# Designing a nanobody against a Saccharopolyspora DUF600 family protein

The target, a DUF600 family protein from Saccharopolyspora: MTAPLQLSPEQQNELLSDLTLRLVEALPEQGWTKLVLEYRHVGKHIQTSVGLITENNEIQHWDPPAYIWRYFQTLRHGMYTEGQGTWFSIQFTVDQPDTYRVQYNYEVEPKWGTPSAEEFQVDLERYPRTDEHMPAWFREKIS

The starting nanobody, numbered sequentially along its chain: DVQLQASGGGSVQAGGSLRLSCVASQNLDNGYILGWYRQVPGSQRERVALIDSSGSVYAGSVEGRFTISRDNAKNSIYLQMNNLKPEDSAVYYCRALRQKGYWGQGTQVTVSS

In silico complex, binder last:
């Protein structure tokens, strides 16, 4: 990649706000209190989950528009910092009616099915890490 | 913190028009979702219109009649409301949202049949 793809903090906020608007547009106007999206990514391995919490604290089945997952792919790529890699998972929460929160995971192995060693090697080739920015669990996957 | 000041409400006959304005205390960059909600007593605030850098979305009940716009140079958000109906009567609140959300104080719109 020859163009700088690192997103500024402002560009990150614009992407997150646009994602929120698309989700609010797709969500029911009432009947829910919280939407939780989880997106876990390493190499070519992507694992997602969706929880729409009702007013009765039950989880209702709900599928976001498929294109919203590309926001996380773009964000992950744009948050790579030279020598430091990028995050492995994100939890994105929307509280009724439209407030969002994000939590990025750079450190802990996500709860996922076991990705192959190849996926971790591919991720390291695309998003290089120095030793000080390589979590021990990640290093174990590529050895 | 962002302070939002809404104005432009009033009383009109059905079929009439009003233009609401909302002035922010600081610049609203392209990272904000901006918009309008409305509320009748005893009900939750409902979305009327939202706008960001990618476009706008409207509640079905107002689509084709209301238009949201922004003027970043004036730190302002507008809602043009045409062909008003009695069911549009409510307190209208402007909204500015990035990660943290802010509300205006509201402006009353009353539509007589």
């Amino acid at each position: 990649m020859t163009a700088p793809l690192q997103l500024s903090p402002e560009q990150q906020n614009e992407l997150l706000s646009d994602l929120t608007l698309r989700l609010v547009e797709a969500l029911p106007e009432q009947g829910w209190t919280k939407l939780v999206l989880e997106y876990r990514h390493v190499g070519k391995h992507i694992q997602t989950s969706v929880g729409l919490i009702t007013e009765n604290n039950e989880i209702q089945h709900w599928d976001p528009p498929a294109y919203i997952w590309r926001y996380f792919q773009t964000l992950r790529h744009g948050m790579y910092t030279e020598g430091q890699g990028t995050w492995f998972s994100i939890q994105f929460t929307v509280d009724q009616p439209d407030t969002y929160r994000v939590q990025y995971n750079y450190e802990v192995e996500p709860k996922w099915g076991t990705p192959s060693a190849e996926e971790f090697q591919v991720d390291l080739e695309r998003y290089p890490r120095t030793d000080e920015h390589m979590p021990a669990w990640f290093r174990e996957k590529i050895s | 913190d962002v302070q939002l000041q809404a104005s432009g409400g009033g009383s009109v006959q059905a079929g009439g028009s009003l233009r609401l304005s909302c002035v922010a205390s600081q610049n609203l960059d392209n990272g904000y979702i901006l918009g309008w909600y409305r509320q009748v007593p005893g009900s939750q605030r409902e979305r009327v219109a939202l706008i960001d850098s990618s476009g706008s979305v409207y509640a079905g009940s107002v689509e084709g009649r209301f238009t949201i716009s922004r003027d970043n140079a004036k730190n302002s958000i507008y809602l043009q409301m045409n062909n008003l109906k009695p069911e549009d009567s409510a307190v209208y609140y402007c909204r500015a949202l990035r990660q943290k959300g802010y509300w205006g104080q509201g402006t009353q719109v009353t539509v007589s049949s």

All structures and effects described here are computed predictions, plausible but unconfirmed by measurement.

## Round 1

Problem: Is any binding benefit predicted from L97→Y in the binder's CDR3?

Solution: None. It is a large predicted liability. Binder L97 rests against target D98, but with tyrosine the model finds no reliable placement for the nanobody. The ring may be too bulky here. The starting sequence remains the working design.

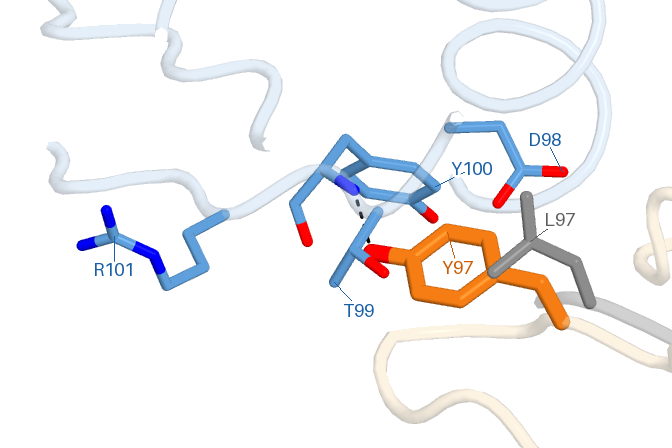
L97→Y near target D98, T99 and Y100, with the old side chain gray, the new one orange and target residues blue. Dashes in these pictures mark polar contacts in a single prediction; the text follows the consensus of the predictions, so the two can differ.

## Round 2

Problem: If D29→N were adopted in CDR1, would it be worth keeping?

Solution: No, predicted binding declines. Binder D29 lies near target E10, so removing its negative charge might seem helpful. Yet the variant's position on the target becomes uncertain, and the contacts do not explain why. D29 stays.

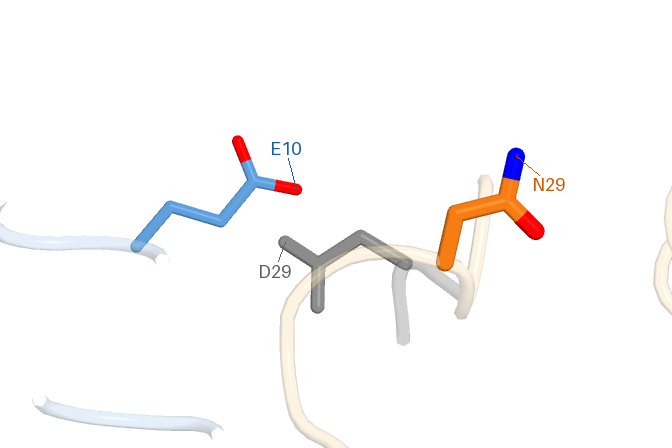
D29→N beside target E10.

## Round 3

Problem: Is G31→S in CDR1, together with V57→P in CDR2, an upgrade?

Solution: No, a steep predicted downgrade. Binder G31 hydrogen-bonds through its backbone to target S17, and V57 lies against target L21 and E25. The variant has no trustworthy docked arrangement. Proline restricts the backbone and could distort CDR2, but this round cannot separate the swaps. Both are dropped.

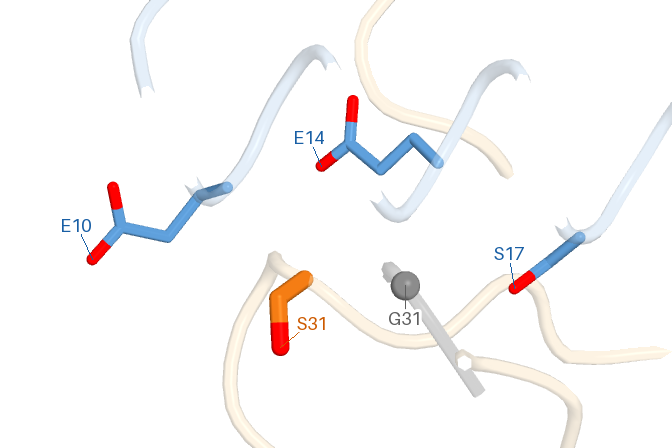
G31→S near target E10, E14 and S17.

## Round 4

Problem: Could you tell me whether N30→S in CDR1 with L97→E in CDR3 loses or gains predicted affinity?

Solution: It loses a great deal. Binder N30 normally touches target E14, and L97 touches target D98; now the model cannot settle on a complex. Glutamate could be repelled by D98, though either swap may contribute. Neither is kept.

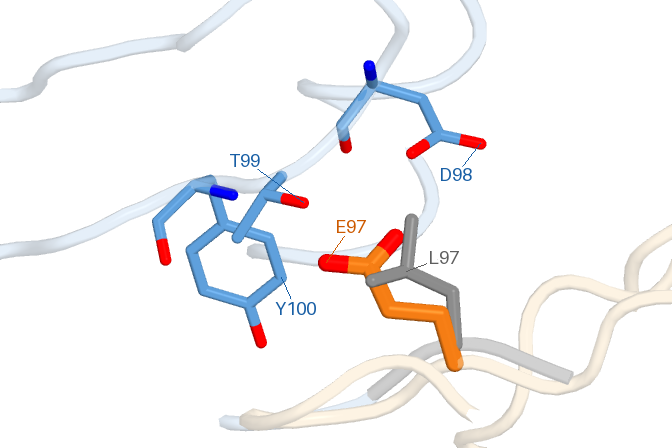
L97→E near target D98, T99 and Y100, with the variant laid onto the earlier design's pose.

## Round 5

Problem: Tell me whether R98→N in CDR3 gains or loses predicted affinity.

Solution: It gains. Binder R98 leans on target N13, whereas the shorter, neutral asparagine only grazes target S17 and Y100. These contacts do not account for the gain, though the loop may sit more easily without a long arginine. N98 joins the working design.

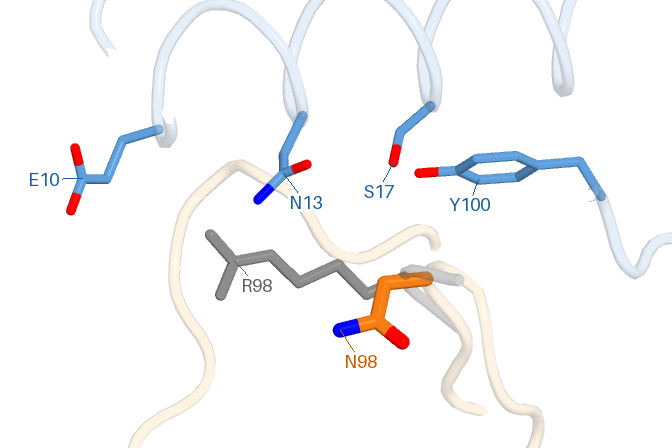
R98→N among target N13, S17 and Y100.

## Round 6

Problem: Does the model see any binding benefit from L97→P in CDR3?

Solution: None. It is a severe predicted liability. In place of leucine's contact with target D98, there is no dependable binding arrangement at all. Proline's ring may force an unsuitable shape on CDR3. L97 stays.

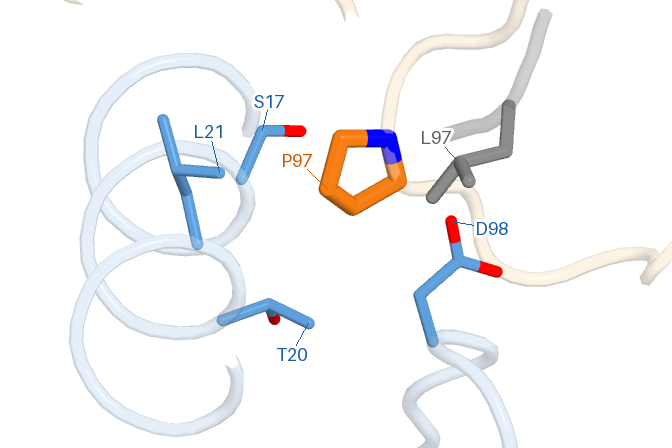
L97→P with target S17, T20, L21 and D98.

## Round 7

Problem: Would D52→T in CDR2 be worth keeping for binding purposes?

Solution: Yes, predicted binding improves. Binder D52 touches target L21 but holds a negative charge close to target D18. Threonine keeps the L21 contact, adds one with target S17 and hydrogen-bonds to D18. Relief of the repulsion probably outweighs two losses nearby: binder I33 leaves target L21, and binder S54 no longer bonds to target R22. T52 is carried forward.

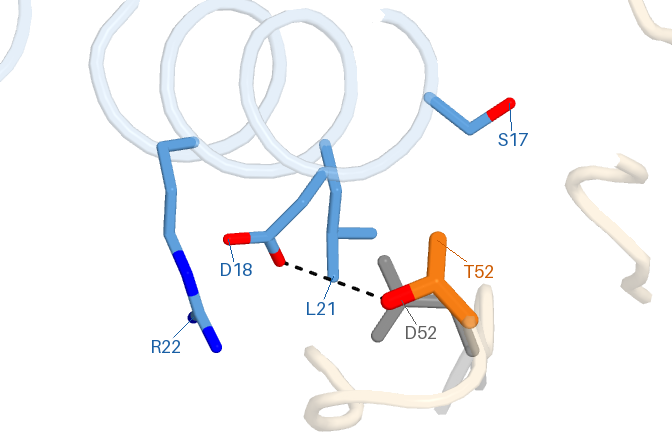
D52→T among target S17, D18, L21 and R22.

## Round 8

Problem: Is S54→D in CDR2 an upgrade?

Solution: No, more of a predicted sidegrade. Binder S54 hydrogen-bonds to target D18. Aspartate forms a salt bridge with target R22, a hydrogen bond to target Y71 and backbone hydrogen bonds to D18 and R22. It also presses a like charge against D18, which may cancel those gains. S54 stays.

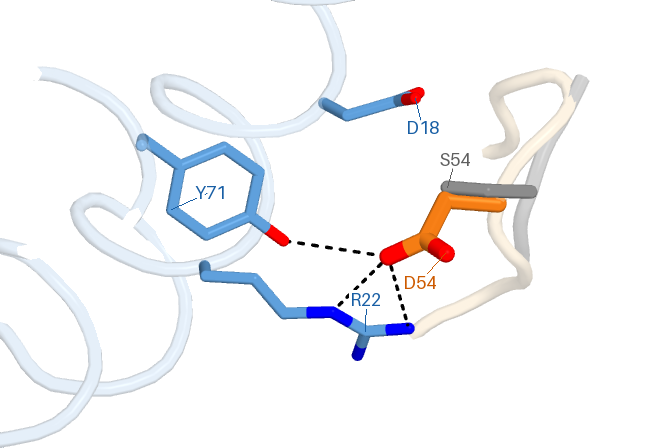
S54→D near target D18, R22 and Y71.

## Round 9

Problem: Could you tell me whether L97→P loses or gains predicted affinity now that the working design carries T52?

Solution: It again loses heavily. This time a complex is modelled, with proline touching target D98 as leucine does and adding a backbone hydrogen bond to target T99. However, binder Q99 loses contact with target Y100, which fits the idea that proline bends CDR3 unfavorably. The swap is discarded.

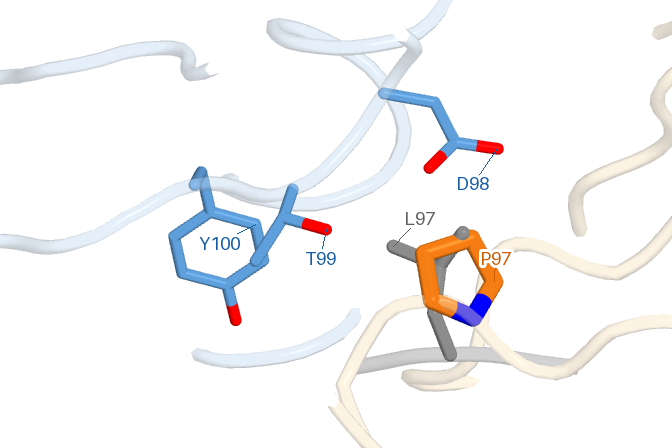
L97→P beside target D98, T99 and Y100.

## Round 10

Problem: Tell me whether L50→R in CDR2 with Q99→H in CDR3 gains or loses predicted affinity.

Solution: It loses by a wide margin. Binder L50 sits against target L21, and Q99 against target Y100, but the variant cannot be placed with any assurance. A charge beside leucine is a plausible culprit, although histidine may also matter. Both swaps are set aside.

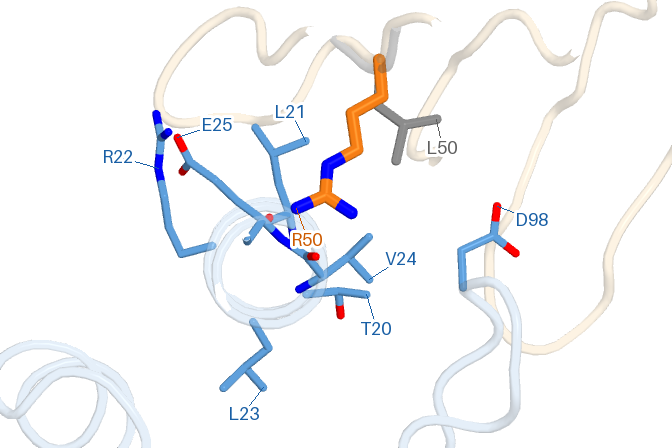
L50→R near target L21, V24 and E25, with the variant laid onto the earlier design's pose.

## Round 11

Problem: Is any binding benefit expected from I51→W with T52→F in CDR2?

Solution: None. The pair is a major predicted liability. Binder I51 has no lasting target contact, while T52 fits against target S17, D18 and L21. With two large rings, the docking becomes unreliable. Phenylalanine might crowd the target's helix, or tryptophan might disturb the nanobody's own fold. Neither is retained.

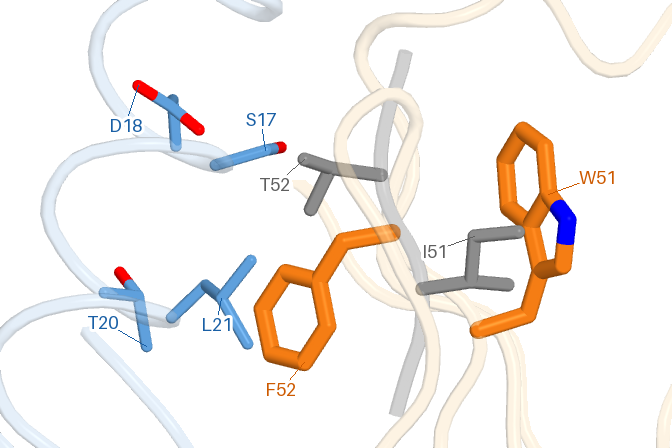
I51→W and T52→F near target S17, D18, T20 and L21.

## Round 12

Problem: If T52→I and V57→I were adopted in CDR2, would they be worth keeping?

Solution: Not especially; predicted binding barely changes. Binder I52 nestles against target D18 and L21, and I57 keeps valine's contacts with target L21 and E25. Binder positions 52 and 54 both lose their hydrogen bonds to D18, suggesting that a compact, uncharged residue at 52 matters more than those bonds. The working design is unchanged.

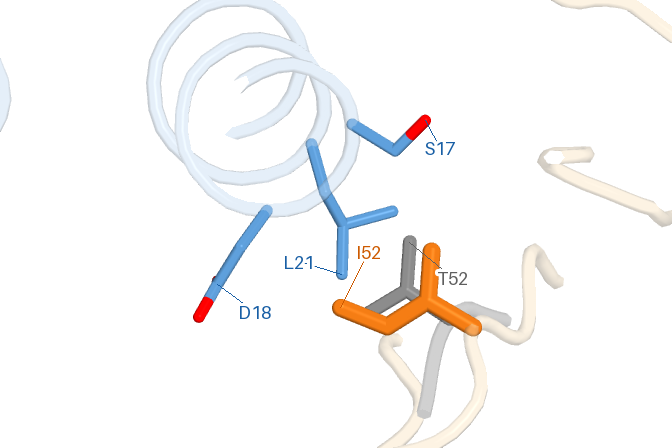
T52→I beside target S17, D18 and L21.

## Round 13

Problem: Is L50→R alone an upgrade?

Solution: No, a sharp predicted downgrade. Once the leucine facing target L21 is replaced, no convincing complex emerges. Arginine is thus enough to cause a loss like that of round 10, probably because its long, charged side chain suits this nonpolar contact poorly. L50 stays.

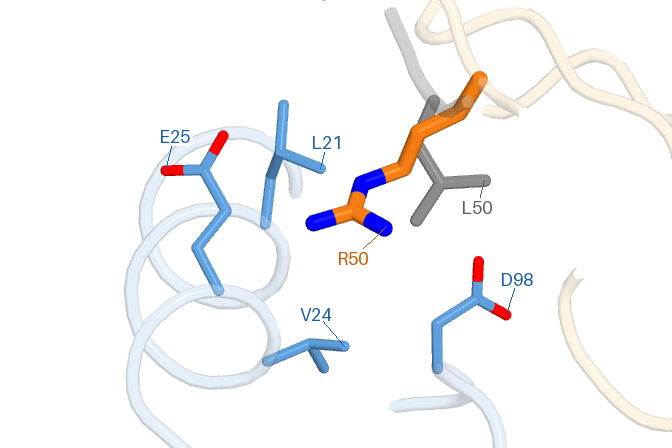
L50→R near target L21, V24, E25 and D98.

## Round 14

Problem: Could you tell me whether I33→E in CDR1 loses or gains predicted affinity?

Solution: It loses substantially. Binder I33 lies against target S17 and T20, and with glutamate the model is unsure where the nanobody belongs. Burying a carboxylate against this uncharged patch is probably costly. I33 stays.

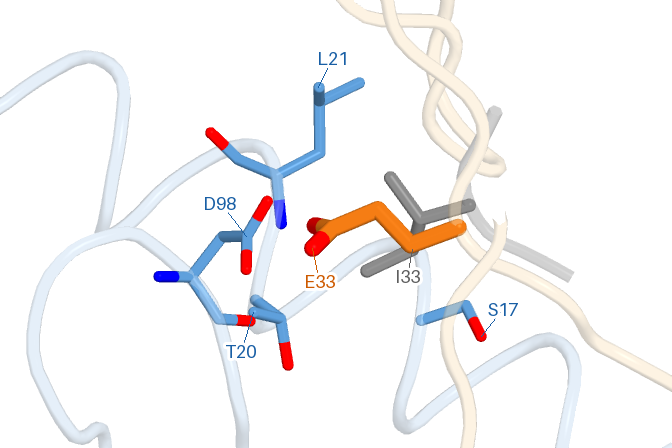
I33→E near target S17, T20 and L21, with the variant laid onto the earlier design's pose.

## Round 15

Problem: Tell me whether S54→R in CDR2 with L97→S in CDR3 gains or loses predicted affinity.

Solution: It gains a great deal. Binder R54 trades serine's hydrogen bond to target D18 for packing against target L15 and D18. Its positive charge may suit that acidic neighbor, though no salt bridge is modelled. Binder S97 still touches target D98 and now hydrogen-bonds to both its side chain and its backbone, as leucine's side chain cannot.

Nearby, binder R95 settles against target P97 and D98, and binder N98 forms a backbone-to-backbone hydrogen bond with target Y100. A small polar residue may let CDR3 approach the target's strand more closely, but neither swap is tested alone, so the credit belongs to the pair. Both enter the working design.

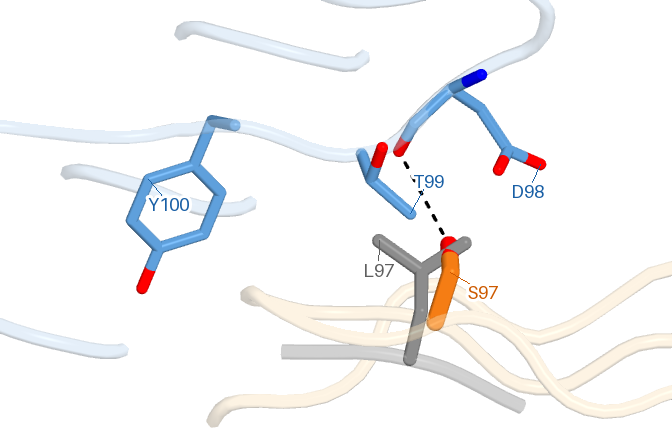
L97→S beside target D98, T99 and Y100.

## Round 16

Problem: Is any binding benefit predicted from G31→S alone?

Solution: No benefit, no harm. Serine preserves the backbone hydrogen bond to target S17 and adds contact with target N13. This tolerance points toward V57→P as the trouble in round 3, although the working design has changed since then. G31 stays.

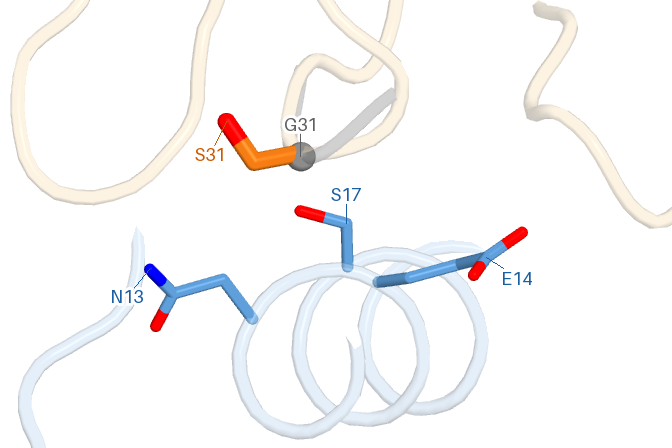
G31→S near target N13, E14 and S17.

## Round 17

Problem: Would V57→I by itself be worth keeping?

Solution: Not especially; predicted binding hardly moves. Both branched, nonpolar side chains rest on target L21 and E25, and the extra carbon finds no new partner. V57 stays.

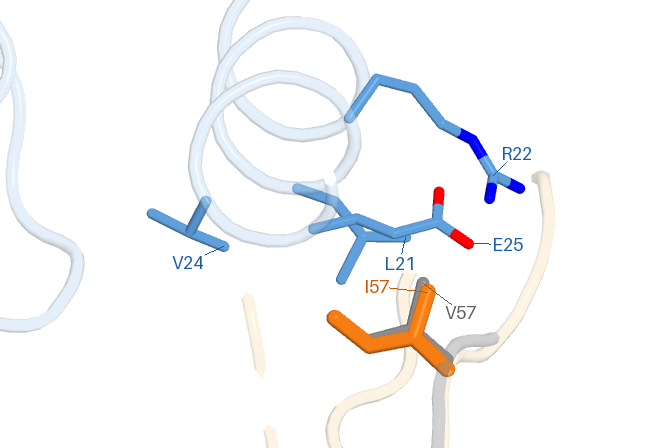
V57→I near target L21, V24 and E25.

## Round 18

Problem: Is I33→V in CDR1 an upgrade?

Solution: No, a predicted sidegrade. Valine keeps isoleucine's contacts with target S17 and T20. Binder N30 gains hydrogen bonds to target E10 and S17, and binder G31 gains one to target Y100, while binder Q99 loses its contact with Y100. These shifts seem to balance, and I33 stays.

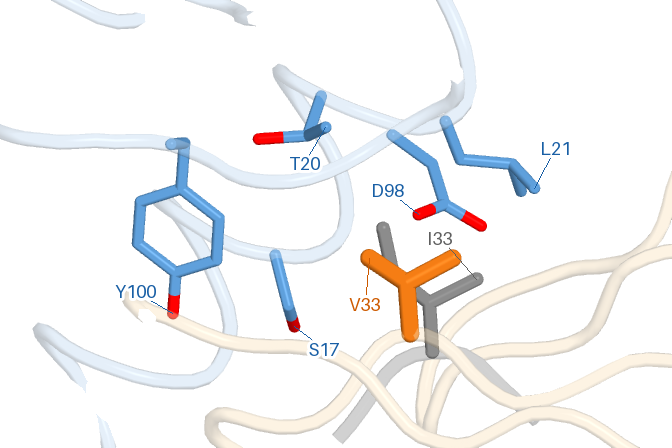
I33→V near target S17, T20 and Y100.

## What this target wants from a binder

The best design comes from round 15. It carries D52→T, S54→R, L97→S and R98→N, and is predicted to bind far better than the start, with a confidently modelled interface.

Final sequence: DVQLQASGGGSVQAGGSLRLSCVASQNLDNGYILGWYRQVPGSQRERVALITSRGSVYAGSVEGRFTISRDNAKNSIYLQMNNLKPEDSAVYYCRASNQKGYWGQGTQVTVSS

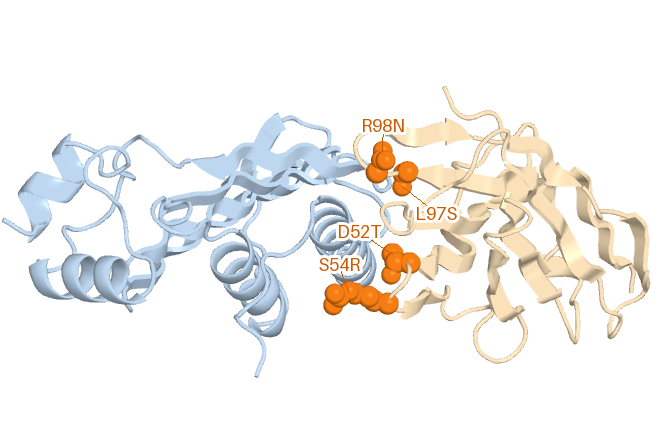
The whole final complex, with the target pale blue, the binder pale orange and the side chains that differ from the start as orange spheres.

Along the target's helix, the predictions favor nonpolar side chains: isoleucine or valine at binder 33 against target S17 and T20, leucine at binder 50 against target L21, and valine or isoleucine at binder 57 against target L21 and E25. Near target D18, they favor a compact, uncharged residue such as threonine at binder 52. Binder N30 and G31 add hydrogen bonds to target E14 and S17.

Around target D98, the predictions favor polar partners: a hydrogen bond from binder Y37, a salt bridge from binder R95 and hydrogen bonds from binder S97, whose benefit is seen only together with R54. Asparagine is preferred to arginine at binder 98, and both it and binder Q99 meet target Y100. In the framework, binder Q44 and R47 also reach target Q30 and E29, respectively.

The predictions argue against glutamate at binder 33, arginine at 50, aspartate at 52, tyrosine or proline at 97, and asparagine at 29. Proline at 57, glutamate at 97 and large rings at 51 and 52 are suspect, though each is seen only in a paired swap.